A binder for this site has to cover helical surface where greasy side chains lie among glutamines and charged groups, with strand and loop close by. The chemical problem is to bury the nonpolar parts without leaving the polar ones short of partners. The target is a dual specificity protein phosphatase family protein from the Terrabacteria group, possibly a single domain of it, and the binder is a nanobody. Structures and binding outcomes alike are computed here, not measured.

Target: MNAVRPWLYIGKYSETLDLIGLQHIGIQAILHLVERVTHPNITVLYLPIEDGVPLAHDLLQQGIDFIKLAYQQQRCLLVACGAGISRSATFAIIALKEIEQCSLWDAYTQVKQQHLDTVPHMALWESLCTHYNEPIPYIKLIRYARIQSSMHKEHP

Starting nanobody: EVQLVESGGGLVRAGGSLRLSCAASLRSLKLITLAMGWFRQDPGKEREFVAAISGSGSSTSYPDSVKGRFTISKDNARNAVYLQMNNLKPEDTAVYYCAVGVGYLDTADAAFYWGQGTQVTVSS

Folding the sequences together gives this model.
């Protein structure tokens, strides 16, 4: 799992099963987007988000409130879906947008820079653009992702 | 910081009624979907889910042990939640805790904040 901030991690479903790993990092809250997994002393919320489907307003708002509560309580937050690519990245973008009060584009680029596997599905991305009233064509994400991938291939 | 203050506990005879209240103060957060609820705890046991109400107040949840006897309600203007407990039984004796979380608050691991508790004692 990757740190986007000291208080925000993106991960896979398999990583939510490993309590010792979660404790080592200091994860104290998990937003689950595939399946609910519970552990002692970790606060959890499960949102049944379908990848590739527009994000329902009530699920979006529940995720926002969970993120804000975790941040206020200084609980290190993990956002997890199956592969850590689309749904979890979408909510990590939401987390930066809400907590750091930045533009939607800045939130996306910060998440993408820290978690290169970030590829929010178009339906999820368009739902964020509509919610925040920040229209950003999906082609802009595709072009940015190509630049980021090229830079990292040159460094290994 | 959130503070939760319970009131309304006490001693009542079996078959009687009590109404618990919990007032919440939410400093500088605009949380639209907060769930509120009640849990109870016997000495030496884990906290047991009793009742929950969604942030909108449109959805309520109860375990079978209290269904039909207990009713949760919410006053958004006062940021308060209430538990009306009717037809009380000795097995309802416990410390009752108010809780706040997001989504469905039907397990303790969904709660972010807890009150300090209020004692309910039901005599036979």
């Amino acid at each position: 799992m990757n740190a986007v901030r000291p208080w925000l991690y993106i991960g896979k479903y398999s990583e939510t099963l490993d309590l010792i790993g979660l404790q080592h990092i200091g994860i104290q809250a998990i937003l689950h987007l595939v399946e609910r997994v519970t552990h002692p002393n970790i606060t959890v919320l499960y949102l049944p988000i379908e990848d590739g489907v527009p994000l329902a307003h009530d699920l979006l708002q529940q995720g926002i409130d969970f993120i804000k509560l975790a941040y206020q309580q200084q609980r290190c937050l993990l956002v997890a879906c199956g592969a850590g690519i689309s749904r979890s990245a979408t909510f990590a973008i939401i987390a930066l947008k809400e907590i750091e009060q930045c533009s939607l584009w800045d939130a996306y680029t910060q998440v993408k820079q820290q978690h290169l596997d970030t590829v929010p599905h178009m339906a999820l991305w368009e739902s964020l653009c509509t919610h925040y009233n920040e229209p950003i064509p999906y082609i802009k994400l595709i072009r940015y992702a190509r630049i980021q991938s090229s830079m990292h291939k040159e460094h290994p | 910081e959130v503070q939760l203050v319970e009131s309304g506990g006490g001693l009542v005879r079996a078959g009687g009624s009590l109404r618990l209240s919990c007032a919440a103060s939410l400093r500088s957060l605009k949380l639209i979907t907060l769930a509120m609820g009640w849990f109870r705890q016997d000495p030496g046991k884990e906290r047991e889910f009793v009742a929950a109400i969604s942030g909108s107040g449109s959805s309520t949840s109860y375990p079978d042990s209290v269904k039909g006897r207990f009713t949760i309600s919410k006053d958004n203007a006062r940021n308060a939640v209430y538990l009306q407990m009717n037809n009380l039984k000795p097995e309802d004796t416990a410390v009752y805790y108010c809780a706040v979380g997001v989504g469905y608050l039907d397990t303790a691991d969904a709660a972010f904040y807890w009150g300090q508790g209020t004692q309910v004692t039901v005599s036979s």

Numbering runs sequentially along each chain, with no antibody scheme applied. Every swap is made in the nanobody, on the best design so far, which I call the baseline.

The first trial is Ser28Gly in CDR1, where the serine has no steady contact with the target. Introduced into the binder, it leaves the predicted affinity about the same. Glycine makes no lasting contact either, so the side chain seems dispensable. The baseline stays.

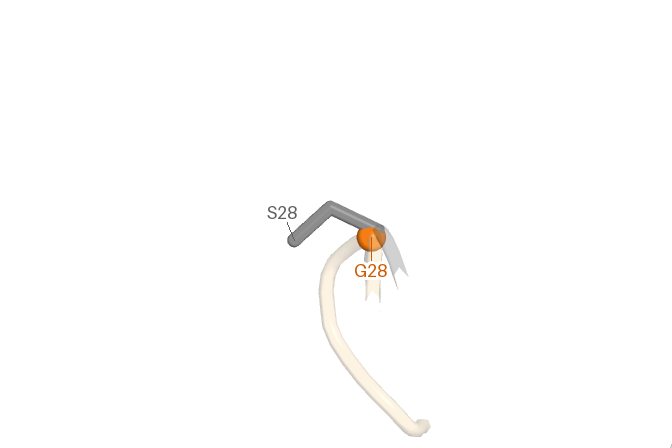
Ser28Gly, with no target residue near enough to draw; close-ups show the old side chain in gray, the new in orange and target residues in blue. In every panel, a dashed line is a polar contact in that particular model; only those that persist from model to model count as bonds in the text.

Next comes Val102Ala in CDR3. The valine rests against the target's Gln62, Asp65 and Phe66. Predicted binding is far worse than the baseline's, and the variant cannot be placed on the target with confidence. Alanine lacks valine's branching methyl groups, so I suspect it leaves a gap beside Phe66. Valine stays.

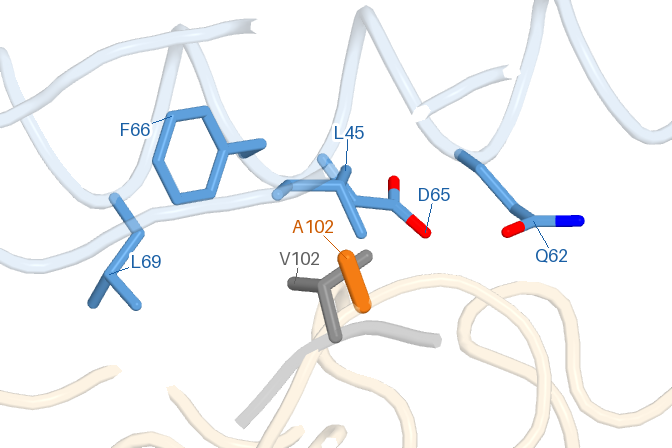
Val102Ala beside the target's Leu45, Gln62, Asp65, Phe66 and Leu69.

Trial 3 pairs Leu29Asn in CDR1 with Tyr113Glu in CDR3. The leucine touches the target's Gln72, while the tyrosine lies against Leu69 and Gln73 and hydrogen-bonds to Gln72. In the prediction, this binder falls far short of the baseline and has no reliable pose. Both swaps remove nonpolar surface, and glutamate would bring a charge near Leu69, but their effects cannot be separated. Neither is kept.

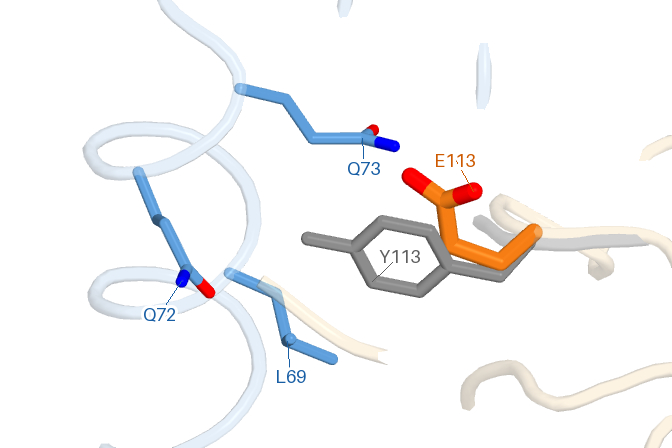
Tyr113Glu, laid onto the earlier design's pose, with the target's Leu69, Gln72 and Gln73.

Phe112Gln changes a CDR3 residue whose ring sits among the target's Thr43, Phe66, Leu69, Ala70, Gln73 and Arg75, and whose backbone hydrogen-bonds to Gln73. In this variant the modelled interaction is greatly weakened, and no convincing complex emerges. A flexible amide is probably a poor filling for a pocket lined partly by phenylalanine, leucine and alanine. The swap is dropped.

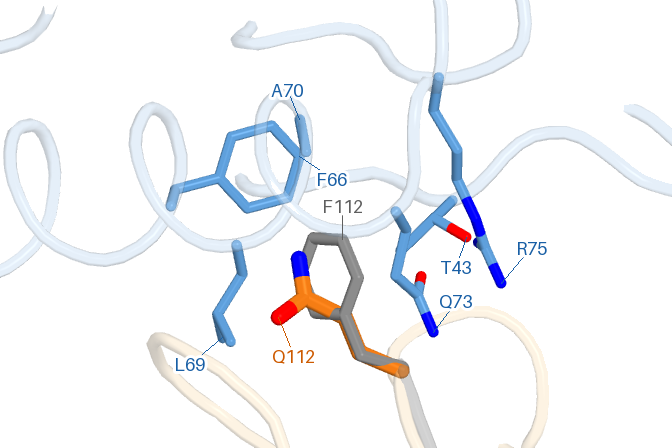
Phe112Gln, laid onto the earlier design's pose, among the target's Thr43, Phe66, Leu69, Ala70, Gln73 and Arg75.

Trial 5 combines Phe112Gln, at that same pocket, with Leu31Asn in CDR1, where the leucine leans on the target's Asp65 and Leu69. Binding-wise, the pair is predicted to be impaired, and its placement is uncertain. Losing the ring could account for that. The drop is smaller than with Phe112Gln alone, which the contacts do not explain. The baseline is unchanged.

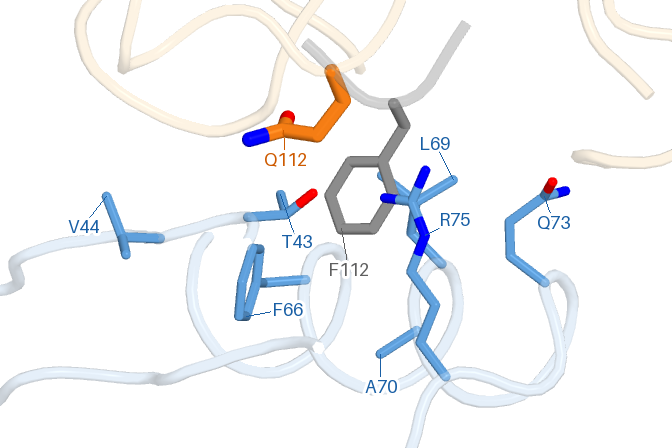
Phe112Gln with the target's Thr43, Val44, Phe66, Leu69, Ala70, Gln73 and Arg75.

As for Leu29Pro, which replaces the leucine next to the target's Gln72, the binder is expected to bind far worse. No trustworthy pose is found. Proline has less reach, restricts the backbone and removes an amide hydrogen, any of which might unsettle CDR1. Leucine is retained.

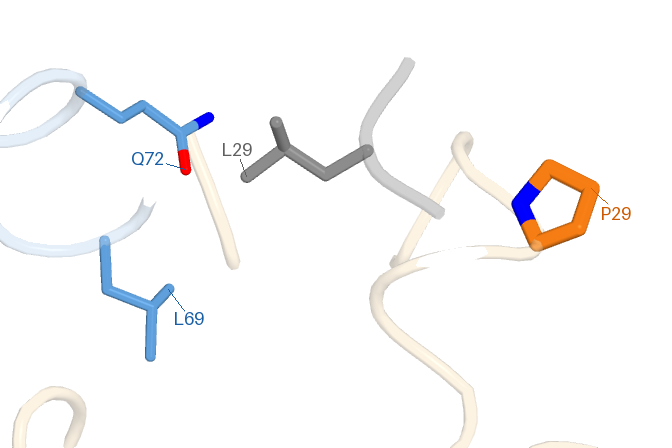
Leu29Pro, laid onto the earlier design's pose, near the target's Leu69 and Gln72.

Trial 7 is Ile32Gln in CDR1. The isoleucine contacts the target's Gln61, and its backbone hydrogen-bonds to Asp65. This swap improves the predicted affinity. Glutamine keeps the same contacts, so they do not explain the gain, though an amide may be more comfortable than a hydrocarbon beside these polar neighbours. Gln32 enters the baseline.

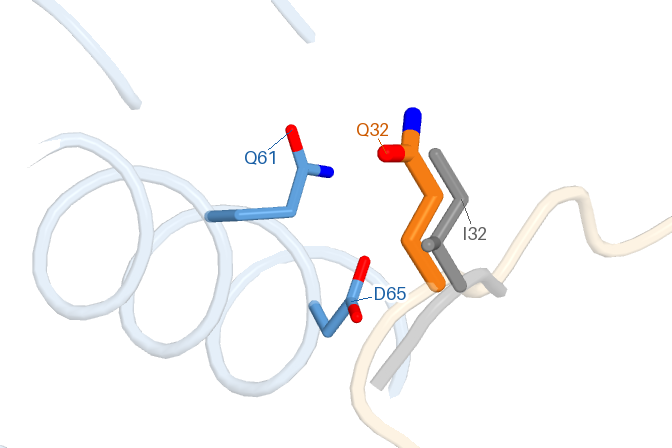
Ile32Gln beside the target's Gln61 and Asp65.

Leu31Tyr and Val102Asn come together next. In this baseline the leucine touches the target's Asp65, Lys68 and Leu69, and the valine still meets Gln62, Asp65 and Phe66. Computed binding is far below the baseline's, with no dependable docking arrangement. Asparagine is near valine in size but would press a polar group against Phe66, a plausible cost, although the tyrosine may contribute too. Both are discarded.

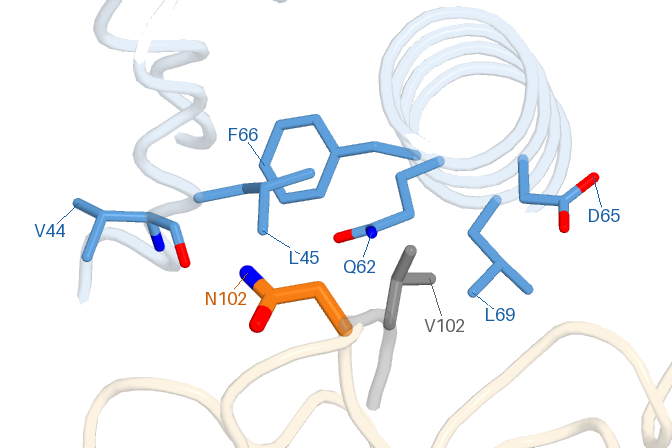
Val102Asn, laid onto the earlier design's pose, with the target's Val44, Leu45, Gln62, Asp65, Phe66 and Leu69.

Trial 9 joins Ser28Gly to Ala110Asn in CDR3. The serine now grazes the target's Gln72, and the alanine only brushes Arg36, Thr43 and Val44. The resulting binder is predicted to outperform the baseline. Gly28 has no steady contact, while Asn110 hydrogen-bonds to the backbone of the target's Val44. New backbone hydrogen bonds run from the binder's Lys30, Asp109 and Ala111 to the target's Lys68, Thr43 and Arg75, respectively. Meanwhile the binder's Thr107 loses its hydrogen bond to Arg36, and Asp109 loses its salt bridge to that arginine and its contact with the target's Thr38.

Since Ser28Gly alone was neutral on the starting design, asparagine is the likelier contributor, its amide being well suited to pairing with a strand's backbone. It is not tested alone, however, and both swaps are carried forward.

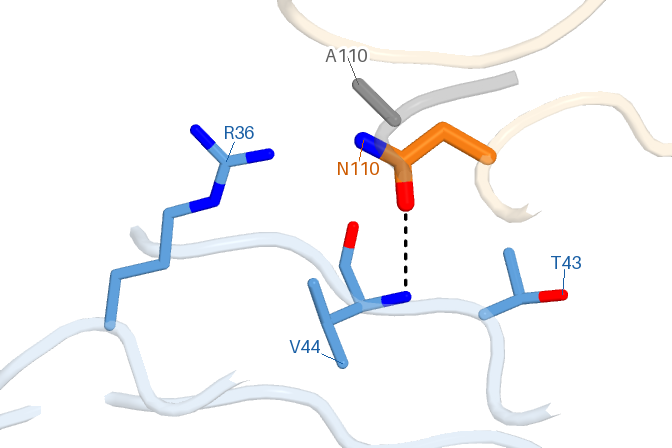
Ala110Asn with the target's Arg36, Thr43 and Val44.

Trial 10 is Phe112Ile. The ring occupies the same pocket as before, with its backbone now bonded to the target's Arg75. The modelled interaction is much weakened. Isoleucine still reaches the target's Thr43, Phe66 and Leu69, but no longer fits against Ala70, Gln73 or Arg75, and its backbone bond shifts to Gln73. The binder's Tyr113 gains contact with Leu69, yet the hydrogen bonds from Asp109 to Thr43 and from Asn110 to Val44 disappear, as does a salt bridge from the binder's Asp106 to Arg36. I infer that hydrophobicity is not enough, and that the ring's size and shape help seat the whole loop. Phenylalanine stays.

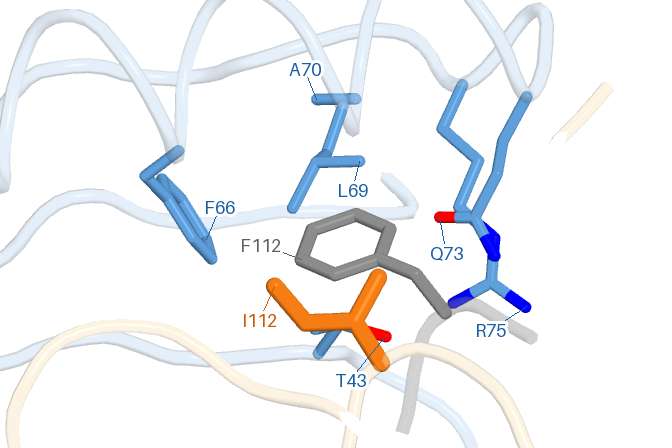
Phe112Ile among the target's Thr43, Phe66, Leu69, Ala70, Gln73 and Arg75.

Val102Tyr is then paired with Phe112Gln. The valine at this stage contacts the target's Leu45 as well as Gln62, Asp65 and Phe66, and the phenylalanine fills its usual pocket. Predicted binding is severely impaired, and the pose is unresolved. Phe112Gln was very costly by itself, so this says little about whether tyrosine fits at 102. Neither swap survives.

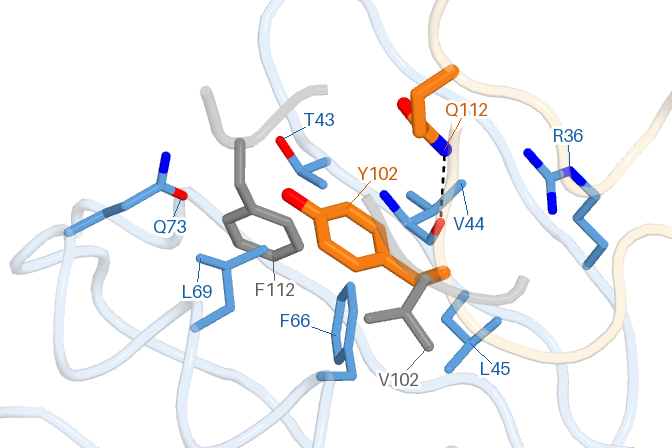
Val102Tyr and Phe112Gln with the target's Arg36, Thr43, Val44, Leu45, Phe66, Leu69 and Gln73.

Trial 12 makes Ala111Tyr in CDR3, where the alanine's only contact is its backbone hydrogen bond to the target's Arg75. The binder ends up with far worse predicted binding and no credible placement. Tyrosine could in principle make the same bond, so the contacts offer no explanation; perhaps its bulk disturbs the loop next to Phe112. Alanine remains.

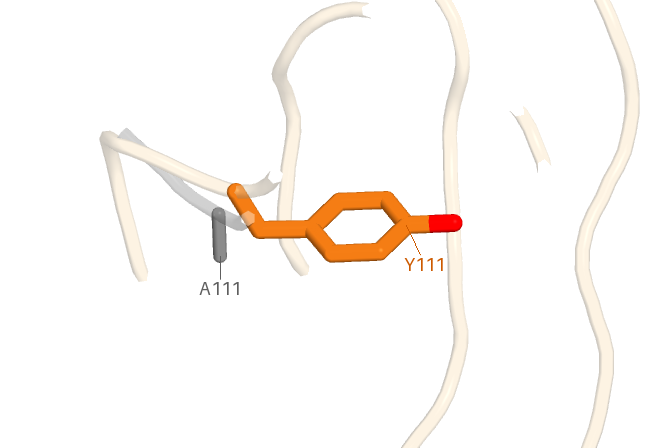
Ala111Tyr, laid onto the earlier design's pose, with no target residue close enough to draw.

Phe112Arg replaces the ring that lies against the target's Phe66, Leu69 and their neighbours. This swap badly compromises the expected affinity, and the model settles on no clear complex. Arginine would carry positive charge into a partly nonpolar pocket beside the target's Arg75, and like glutamine and isoleucine it lacks the aromatic ring. The baseline holds.

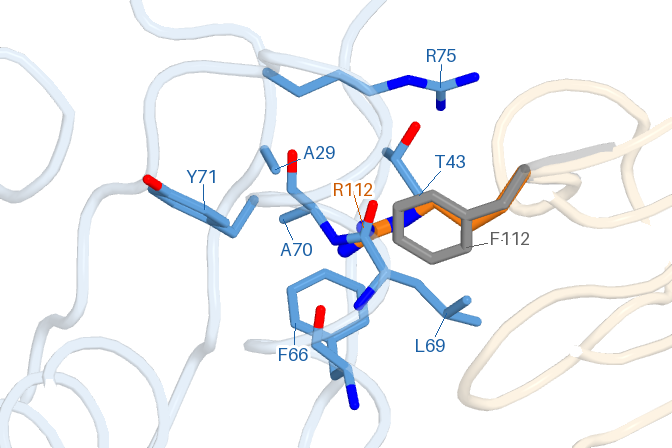
Phe112Arg, laid onto the earlier design's pose, with the target's Ala29, Thr43, Phe66, Leu69, Ala70, Tyr71 and Arg75.

Trial 14 brings Leu29Phe and Ala35Ser, both in CDR1. The leucine touches the target's Gln72, and the alanine has no steady contact. Predicted binding is better than the baseline's. Ser35 makes no stable contact either, but Phe29 spreads across the target's Asp65, Lys68, Leu69 and Gln72. The binder's Gly28 takes over from Lys30 in bonding to Lys68 through its backbone. Its Leu34 and Tyr113 gain contact with Asp65 and Leu69, respectively, while Leu31 lets go of Asp65 and Lys68.

The broad ring probably covers this helix better than leucine, asparagine or proline can, though an indirect effect of the serine cannot be excluded. Both swaps join the baseline.

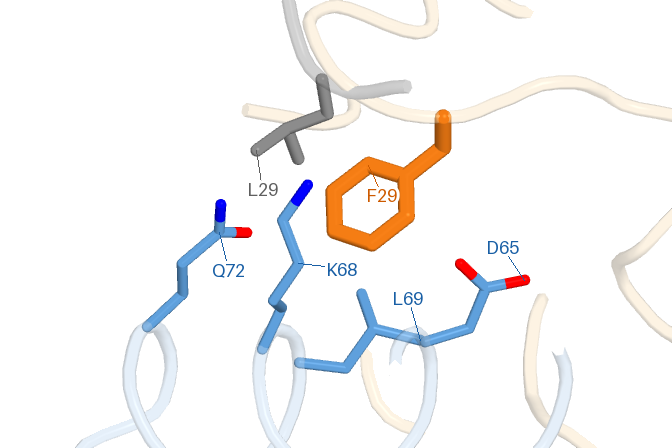
Leu29Phe, with the old binder laid onto the new pose, against the target's Asp65, Lys68, Leu69 and Gln72.

Trial 15 is Leu31Phe, at a position that now has no steady contact with the target. The binder is predicted to outperform the baseline. Phenylalanine makes no lasting contact either, but the nanobody's framework residue Glu1 gains a backbone hydrogen bond to the target's Gln72. Direct contacts do not account for the improvement, which may come from how the loop is held. The swap is kept.

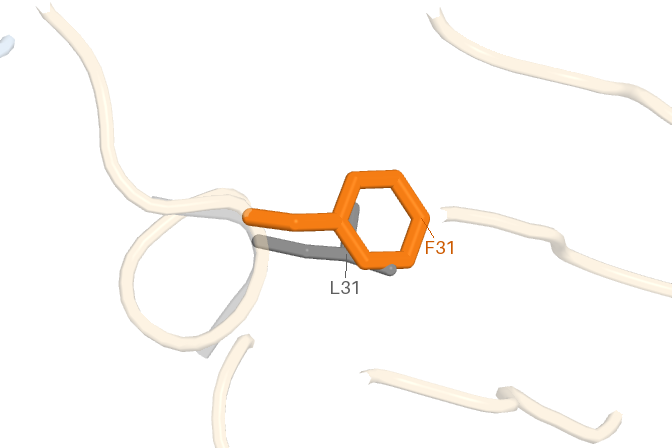
Leu31Phe, with no target residue near enough to draw.

That design is the best overall, carrying Ser28Gly, Leu29Phe, Leu31Phe, Ile32Gln, Ala35Ser and Ala110Asn. It is predicted to bind far better than the starting nanobody, with a confidently modelled interface.

Final nanobody: EVQLVESGGGLVRAGGSLRLSCAASLRGFKFQTLSMGWFRQDPGKEREFVAAISGSGSSTSYPDSVKGRFTISKDNARNAVYLQMNNLKPEDTAVYYCAVGVGYLDTADNAFYWGQGTQVTVSS

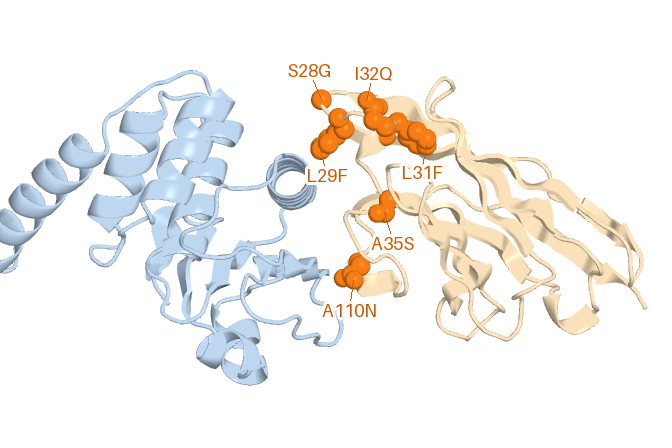
The final complex, with the target in pale blue, the binder in pale orange and side chains that differ from the start as orange spheres.

For this target, the predictions favor nonpolar packing around Phe66 and Leu69, bordered by hydrogen bonds. The best evidence is for the binder's Phe112, in the pocket between helix and strand, and Val102, against Leu45 and Phe66. They also favor, in combination with other swaps, phenylalanine at 29 across the helix and asparagine at 110 reaching the backbone of the target's Val44. Glutamine at 32 and phenylalanine at 31 help for less clear reasons. At the rim of the final model, the binder's Thr33 bonds to Asp65, Tyr113 to Gln72 and Gln73, and Asp106 pairs with Arg36, though none is tested alone. The changes to avoid, by these predictions, are polar, charged or smaller aliphatic replacements at 112, shrinking 102, proline at 29 and a bulky ring at 111.